# Fitting a minibinder to a Leeuwenhoekiella response regulator

Oily side chains lie next to positive charges at this site on a two-component response regulator from Leeuwenhoekiella. The chemical problem is to cover the nonpolar surface while accommodating the lysines and arginine around it. The starting point is a helical minibinder of 64 residues.

Target: MNLKPIKVMLVDDQKMANFITRKLIEVTGFSTEVVDYTVPQEALLDLSNTNPDLIFLDLNMPEVNGWQFLEVLTEKQNQTQVVIVTSSTSIHDKEKAQKYAQVIDFLEKPLTKNTILSLKSKLDLAG

Starting binder: MFMTDEERLEYVEKKFVDEGKLKDPEDKKAVKEFIKRISKNPKRKENLEELRVLLEIIVELEKQ

Computed backbone of the complex, before any changes:
């Protein structure tokens, strides 16, 4: 059985949020290649070098919020799949997320083991 | 077995910081800062939810 490797980028201004998500990814076997950023501008500059398959993206970040991040992806014609991860969801945010085709899921923090396993199953990842 | 929130926090520190499960010094710093934050605001829901997830991660790491 051949596993498709997946490179994951985490973008969240809170270091602890990135730590939790990275550890959940580790313990579930979701991915073995994870890069994280607390500064969204740096993540955007590194896109061509990192070339992630999936981005976990926080909405509420200072200076460049998650919506602005998505707009830059669109401007760069970058179609990397995005999972939005946010502390609080509103119907407006959920409806807005649906307007971005590259957003494949909309999840509330904190992520849990079961959340990651559900996403893994949805993406047909082995292991 | 029920643990108080204080006991859970001590356990998280023991497993992640004291026992060397975290190789990255920045990860150790992040966990130590979390411990400080929750100690100052122990009833904040977001802190308790994160503590709960950290305990879940420890359980899974010990299975491996």
């Amino acid at each position: 059985m051949n596993l498709k490797p997946i490179k994951v980028m985490l973008v969240d201004d809170q270091k602890m949020a990135n730590f939790i998500t990275r550890k959940l990814i580790e313990v579930t076997g979701f991915s073995t290649e994870v890069v994280d950023y607390t500064v969204p501008q740096e993540a955007l500059l590194d896109l061509s070098n990192t070339n992630p398959d999936l981005i976990f993206l926080d909405l509420n970040m200072p200076e460049v919020n998650g919506w602005q991040f998505l707009e830059v992806l669109t401007e760069k014609q970058n179609q990397t799949q995005v999972v939005i991860v946010t502390s609080s969801t509103s119907i407006h945010d959920k409806e807005k997320a649906q307007k971005y085709a590259q957003v494949i899921d909309f999840l509330e923090k904190p992520l849990t083991k079961n959340t990651i396993l559900s996403l893994k199953s949805k993406l047909d990842l082995a292991g | 077995m029920f643990m108080t929130d204080e006991e859970r926090l001590e356990y998280v520190e023991k497993k992640f910081v004291d026992e060397g499960k975290l190789k990255d010094p920045e990860d150790k710093k992040a966990v130590k800062e979390f411990i400080k934050r929750i100690s100052k605001n122990p009833k904040r829901k977001e802190n308790l939810e994160e503590l709960r997830v950290l305990l879940e991660i420890i359980v899974e790491l010990e299975k491996q």

All structures and binding effects here are computed, and however believable, none has been measured. Each design adds mutations to the incumbent, the best binder so far, and is compared with it. Mutated residues always belong to the binder.

## Helix 2 and the following loop

What happens with isoleucine in place of Lys28 and serine in place of Arg44?

Result: The design is predicted to bind more tightly and becomes the incumbent. Neither position, in helix 2 or the loop, touches the target steadily before or after, so contacts do not explain the gain.

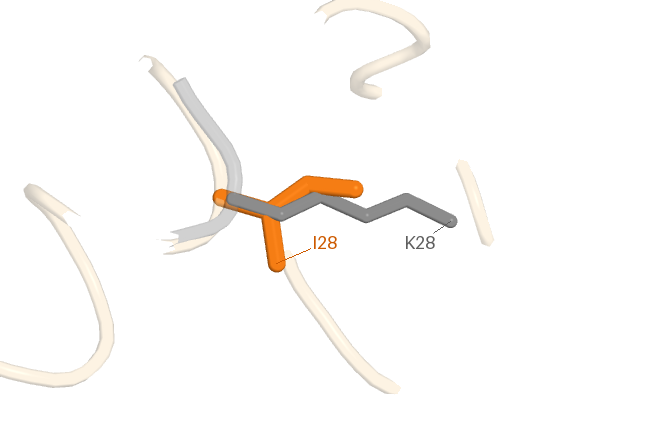
Isoleucine in place of Lys28, with the old side chain gray and the new orange; target residues, blue in close-ups, are too distant to appear. Dashes in these pictures mark polar contacts in a single prediction; the text follows the consensus of the predictions, so the two can differ.

## Helix 3 and the patch around the target's Phe19

How does helix 3 fare with tryptophan in place of both Glu49 and Glu60?

Result: Affinity is expected to drop sharply. Glu49 rests on the target's Pro110, while Glu60 lies against its Val27 and forms a salt bridge with its Lys113. Tryptophan cannot supply that charge, but the mutant's placement is too uncertain to read new contacts.

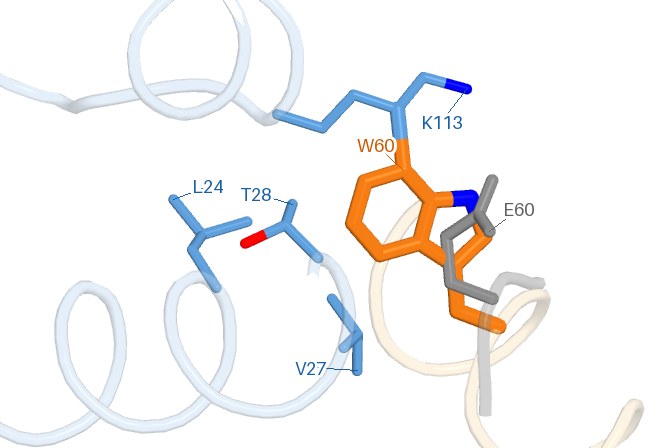
Tryptophan in place of Glu60, near the target's Leu24, Val27 and Lys113.

What follows from phenylalanine in place of Leu22 and glutamine in place of Glu56?

Result: Much weaker binding is predicted. Loop residue 22 shifts from the target's Phe19 to its Lys23. In helix 3, Gln56 keeps a hydrogen bond to the backbone of the target's Lys113 but loses the packing there and the negative charge. Either mutation could be responsible.

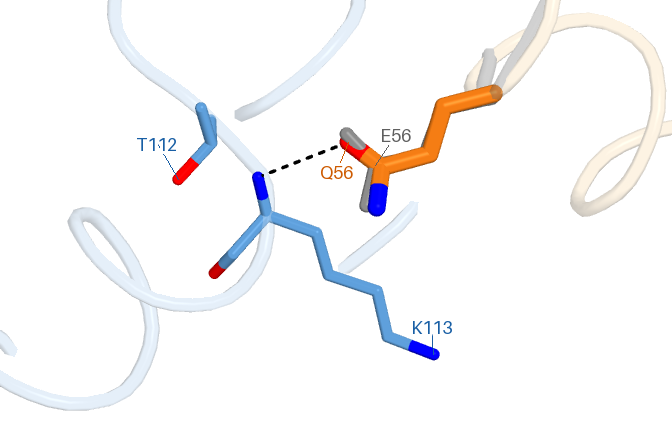
Glutamine in place of Glu56, beside the target's Thr112 and Lys113.

What is the effect of serine in place of Asp27 and isoleucine in place of Val53?

Result: The pair is expected to reduce affinity greatly. Ser27 still touches the target's Phe19 but removes an acid from a basic neighborhood. Ile53 keeps the target's Pro110 and loses its Leu24, so a larger side chain need not cover more.

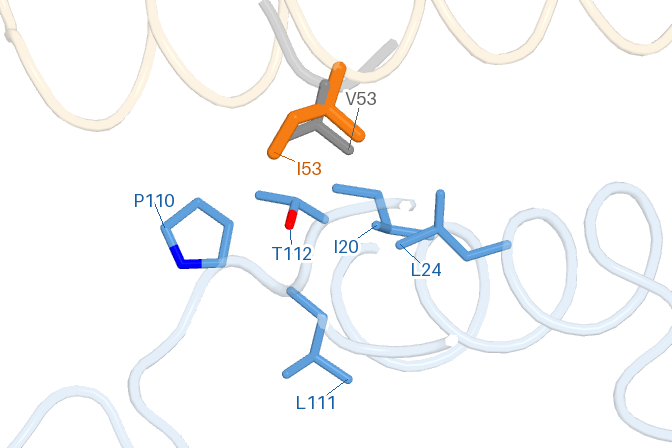
Isoleucine in place of Val53, among the target's Ile20, Leu24 and Pro110.

What about lysine in place of Glu26, alanine in place of Phe34 and arginine in place of Leu61?

Result: Predicted binding is about unchanged, and the incumbent stays. Position 26 loses its salt bridge to the target's Lys15, Arg61 only grazes its Val27, and Ala34 still meets its Met16. Compensation is possible, since the binder's Asp27 now pairs with that lysine, and its Ala30 and Val31 reach the methionine.

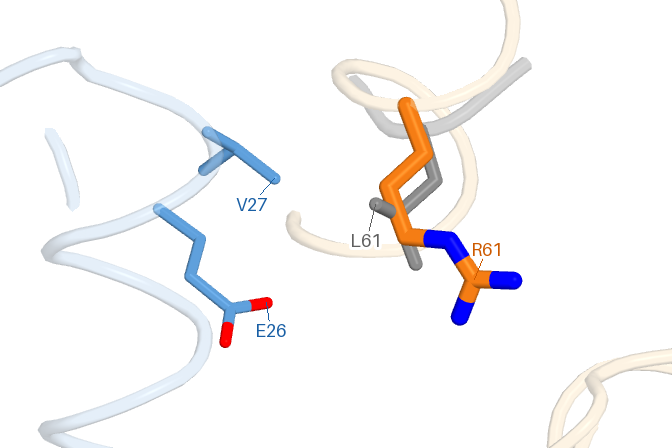
Arginine in place of Leu61, near the target's Glu26 and Val27.

How does a design do with leucine in place of Lys21, glutamate in place of Asp27 and isoleucine in place of Val31?

Result: These mutations are expected to enhance affinity, and all are carried forward. The longer Glu27 stays on the target's Phe19 and adds a salt bridge to its Lys23. Ile31, like valine, sits against that ring, while Leu21 makes no lasting contact. The bridge may help, but is not tested alone.

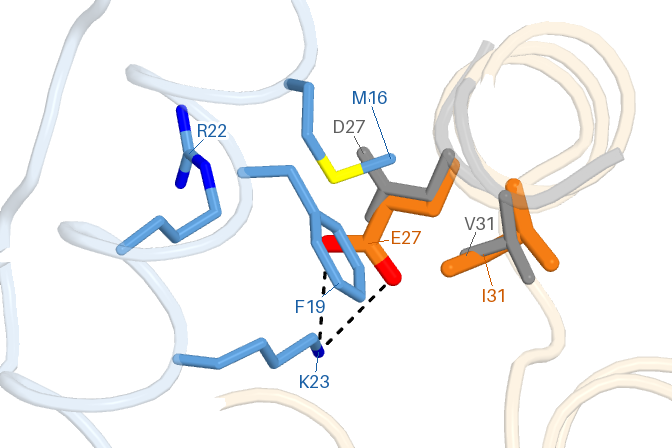
Glutamate in place of Asp27 and isoleucine in place of Val31, by the target's Phe19, Arg22 and Lys23.

What comes of glycine in place of Leu22 and glutamate in place of Gln64?

Result: The design is predicted to bind far more weakly. Glycine has no side chain to lay on the target's Phe19, and the terminal Glu64 loses glutamine's hydrogen bond to the backbone of the target's Val27.

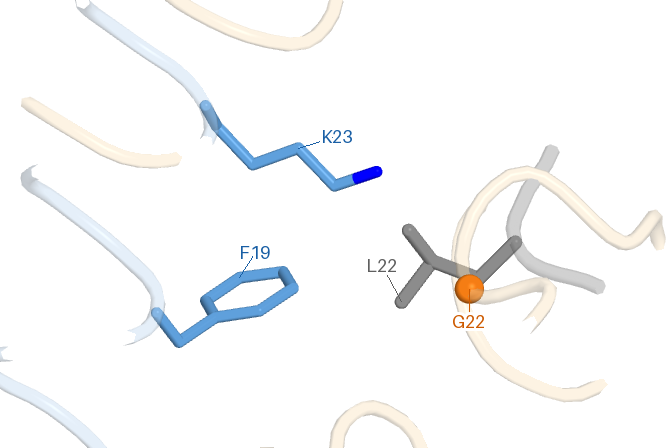
Glycine in place of Leu22, near the target's Phe19 and Lys23.

## Helix 3 and the charged rim

What happens in helix 3 with tryptophan in place of Glu56 and tyrosine in place of Leu61?

Result: A large loss of affinity is expected. Trp56 spreads over the target's Leu24, Val27 and Lys113, where glutamate had little contact. Tyr61 keeps the target's Val27, adds its Lys23 and hydrogen-bonds to its Glu26. However, the binder's Ile57 leaves the target's Ile20, so the rings may disturb the helix's seating.

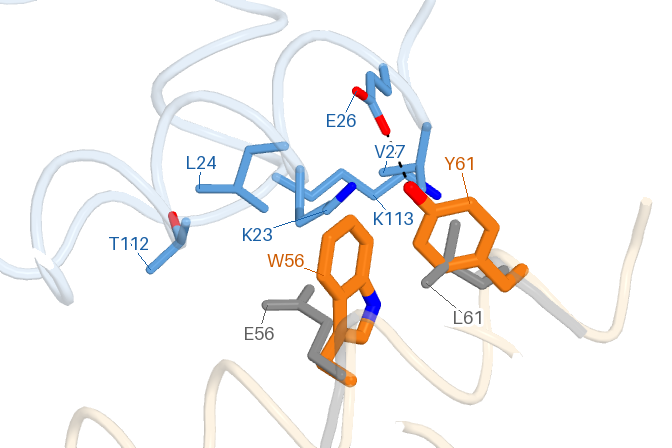
Tryptophan in place of Glu56 and tyrosine in place of Leu61, along the target's Lys23, Leu24, Glu26, Val27 and Lys113.

What results from phenylalanine in place of Leu22, tyrosine in place of Glu26 and leucine in place of Glu60?

Result: Binding is predicted to be much weaker. Phe22 keeps the target's Phe19 this time and adds its Lys23, and Leu60 preserves glutamate's packing. The salt bridges from position 26 to the target's Lys15 and from 60 to its Lys113 vanish, suggesting that packing cannot replace charge pairing here.

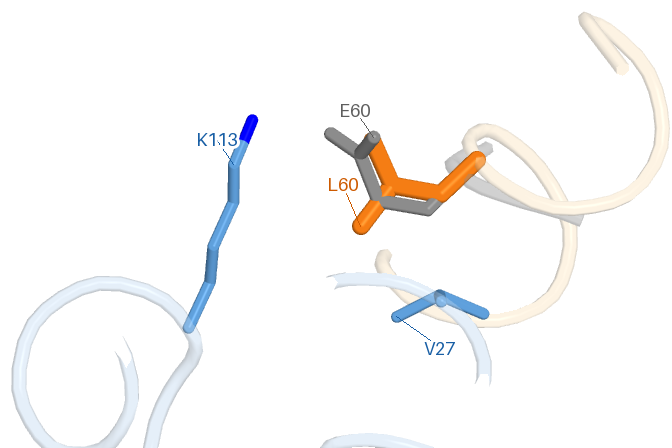
Leucine in place of Glu60, by the target's Val27 and Lys113.

How do aspartate in place of Glu26 and lysine in place of Glu49 affect binding?

Result: Expected affinity stays about level, so neither is kept. The shorter Asp26 loses the target's Lys15, suggesting that this bridge is dispensable. Lys49 rests on the target's Pro110 as glutamate does, a contact that either hydrocarbon stem could make.

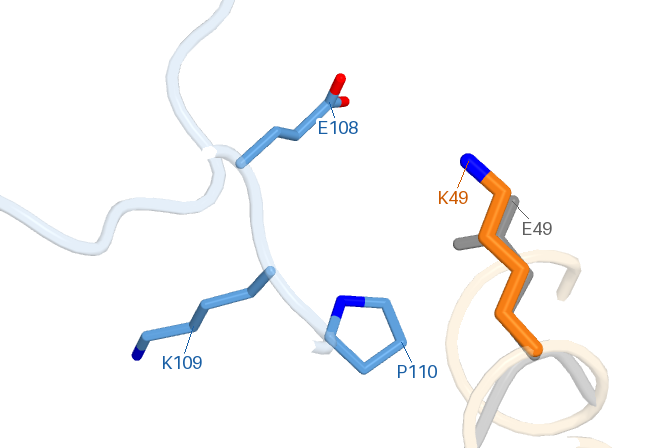
Lysine in place of Glu49, near the target's Glu108, Lys109 and Pro110.

What about valine in place of Phe16, leucine in place of Glu56 and alanine in place of Glu60?

Result: This combination is expected to cut affinity steeply. In helix 1, Val16 has no steady hold on the target's Phe19, which phenylalanine touches in the starting binder. Leu56 finds no partner, and Ala60 keeps the target's Val27 but loses its Lys113, leaving that lysine without either acid.

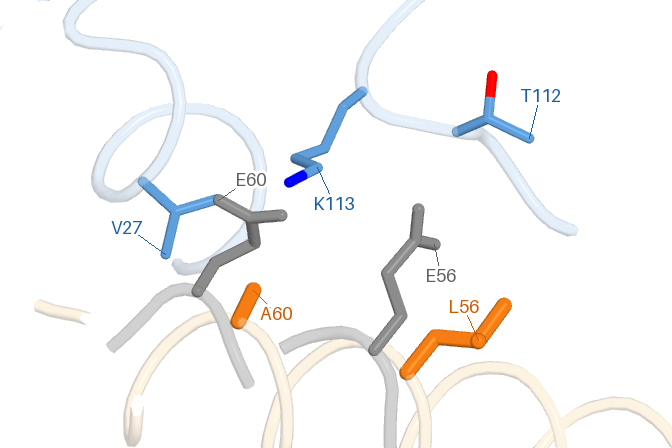
Leucine in place of Glu56 and alanine in place of Glu60, near the target's Val27, Thr112 and Lys113.

What if lysine in place of Glu49 comes with tryptophan in place of Leu61?

Result: The design is predicted to bind more weakly. Lys49 still meets the target's Pro110, but Trp61 merely brushes the target's Val27, which leucine covers. Since Lys49 was tolerated earlier, tryptophan is the likelier cause.

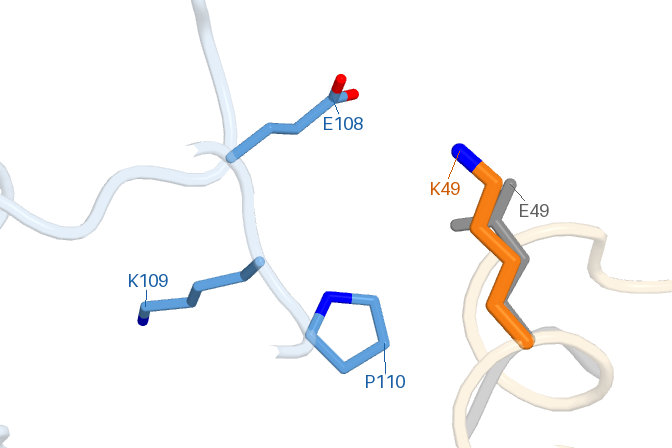
Lysine in place of Glu49, beside the target's Lys109 and Pro110.

## The meeting faces of helices 2 and 3

How does helix 2 fare with aspartate in place of Glu27 and isoleucine in place of Ala30?

Result: Tighter binding is predicted, making this the incumbent. Alanine hardly reaches the target, whereas Ile30 lies against its Lys15, Met16 and Phe19. The restored Asp27 keeps the target's Phe19 and Lys23 and adds a salt bridge to its Arg22. Fuller packing and charge pairing may both contribute.

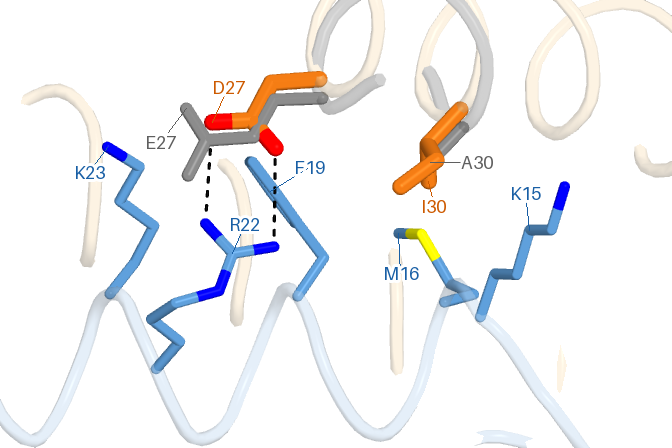
Aspartate in place of Glu27 and isoleucine in place of Ala30, facing the target's Lys15, Met16, Phe19, Arg22 and Lys23.

What follows from tryptophan in place of Leu22 and isoleucine in place of Phe34?

Result: Predicted affinity falls greatly. Trp22 trades the target's Phe19 for its Lys23. Ile34 extends from the target's Met16 to its Phe19 and Ile20, but the binder's Leu54 loses that methionine and phenylalanine, so the packing may be rearranged rather than improved.

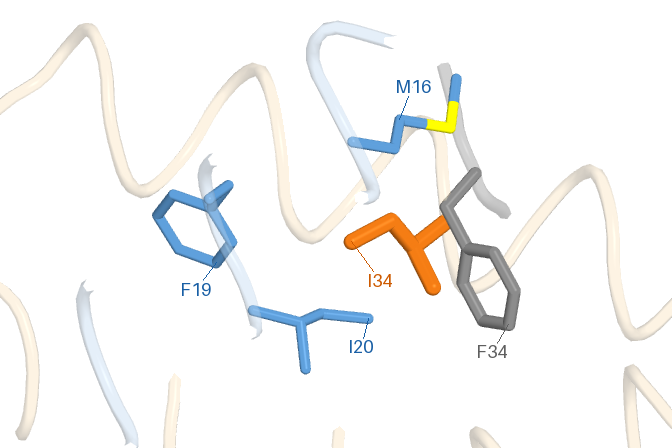
Isoleucine in place of Phe34, against the target's Met16, Phe19 and Ile20.

What is the effect of valine in place of Glu26, methionine in place of Ile30 and phenylalanine in place of Glu56?

Result: The mutations are expected to reduce affinity markedly. Met30 keeps isoleucine's partners, but Val26 loses the target's Lys15. Phe56 lies against the target's Leu24 and Lys113 and cannot make glutamate's hydrogen bond to that lysine's backbone.

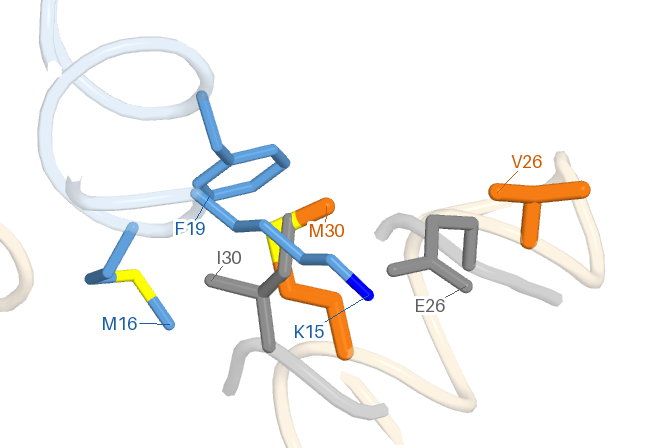
Valine in place of Glu26 and methionine in place of Ile30, near the target's Lys15, Met16 and Phe19.

What happens with leucine in place of both Glu26 and Ile57?

Result: The design is predicted to bind much more weakly. Leu26 loses the target's Lys15. Leu57 keeps the target's Leu24 but moves from its Lys23 to its Phe19 and Ile20. The binder's Val53 and Glu56 also lose contacts, suggesting that different branching shifts helix 3.

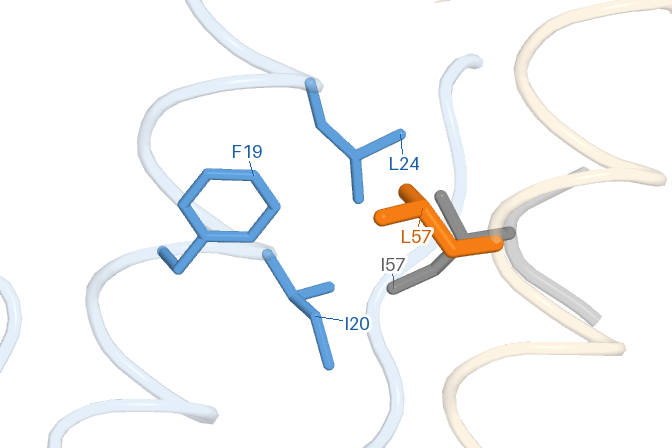
Leucine in place of Ile57, with the old binder overlaid on the new pose, by the target's Phe19, Ile20 and Leu24.

What comes of valine in place of Phe34 and histidine in place of Glu56?

Result: Affinity is expected to be far lower. Val34 still touches the target's Met16, while His56 stays against its Lys113 without the backbone hydrogen bond. Alanine was tolerated at 34, which points toward position 56, although valine's branching could also matter.

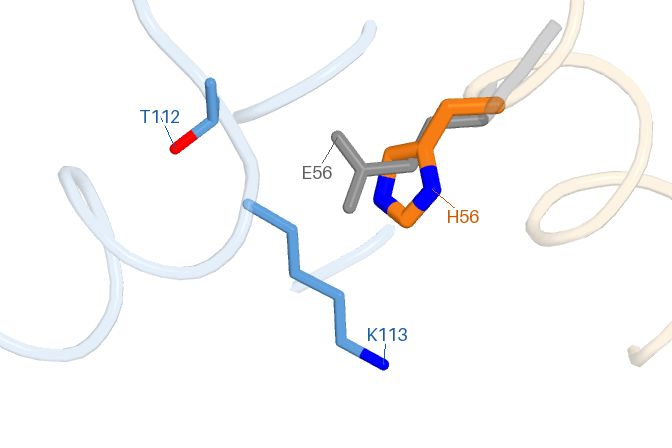
Histidine in place of Glu56, beside the target's Thr112 and Lys113.

## The whole interface

The best design carries Leu21, Ile28, Ile30, Ile31 and Ser44, with Asp27 restored. It is predicted to bind far more tightly than the start, through a confidently modelled interface.

Final binder: MFMTDEERLEYVEKKFVDEGLLKDPEDIKIIKEFIKRISKNPKSKENLEELRVLLEIIVELEKQ

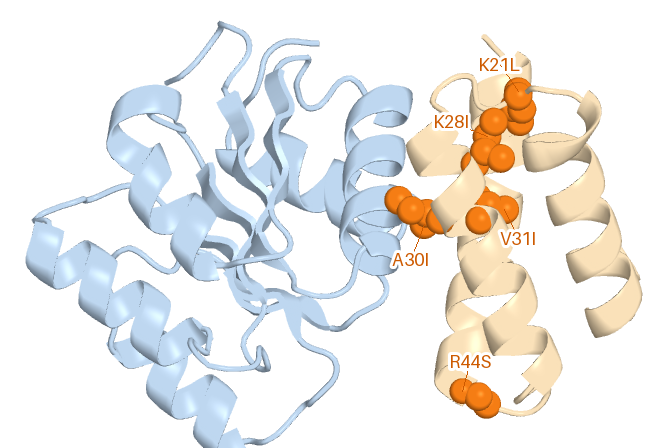
The final complex, with the target pale blue, the binder pale orange and side chains that differ from the start as orange spheres.

The predictions favor aliphatic side chains on the target's nonpolar surface: binder Leu22, Ile30, Ile31 and Leu54 around its Phe19, Val53 and Ile57 on its Leu24, and Leu61 on its Val27. They also favor acids at the rim, with binder Asp27 facing the target's Arg22 and Lys23, and Glu56 and Glu60 beside its Lys113.

Binder position 49 appears to accept either charge, as does 26, although uncharged replacements at 26 occur only in designs predicted to be much weaker. The predictions discourage aromatic rings at binder positions 22, 56, 60 and 61, glycine at 22, valine or isoleucine at 34, and loss of the acids at 27, 56 and 60. Because every mutation comes with others, these preferences remain inferences.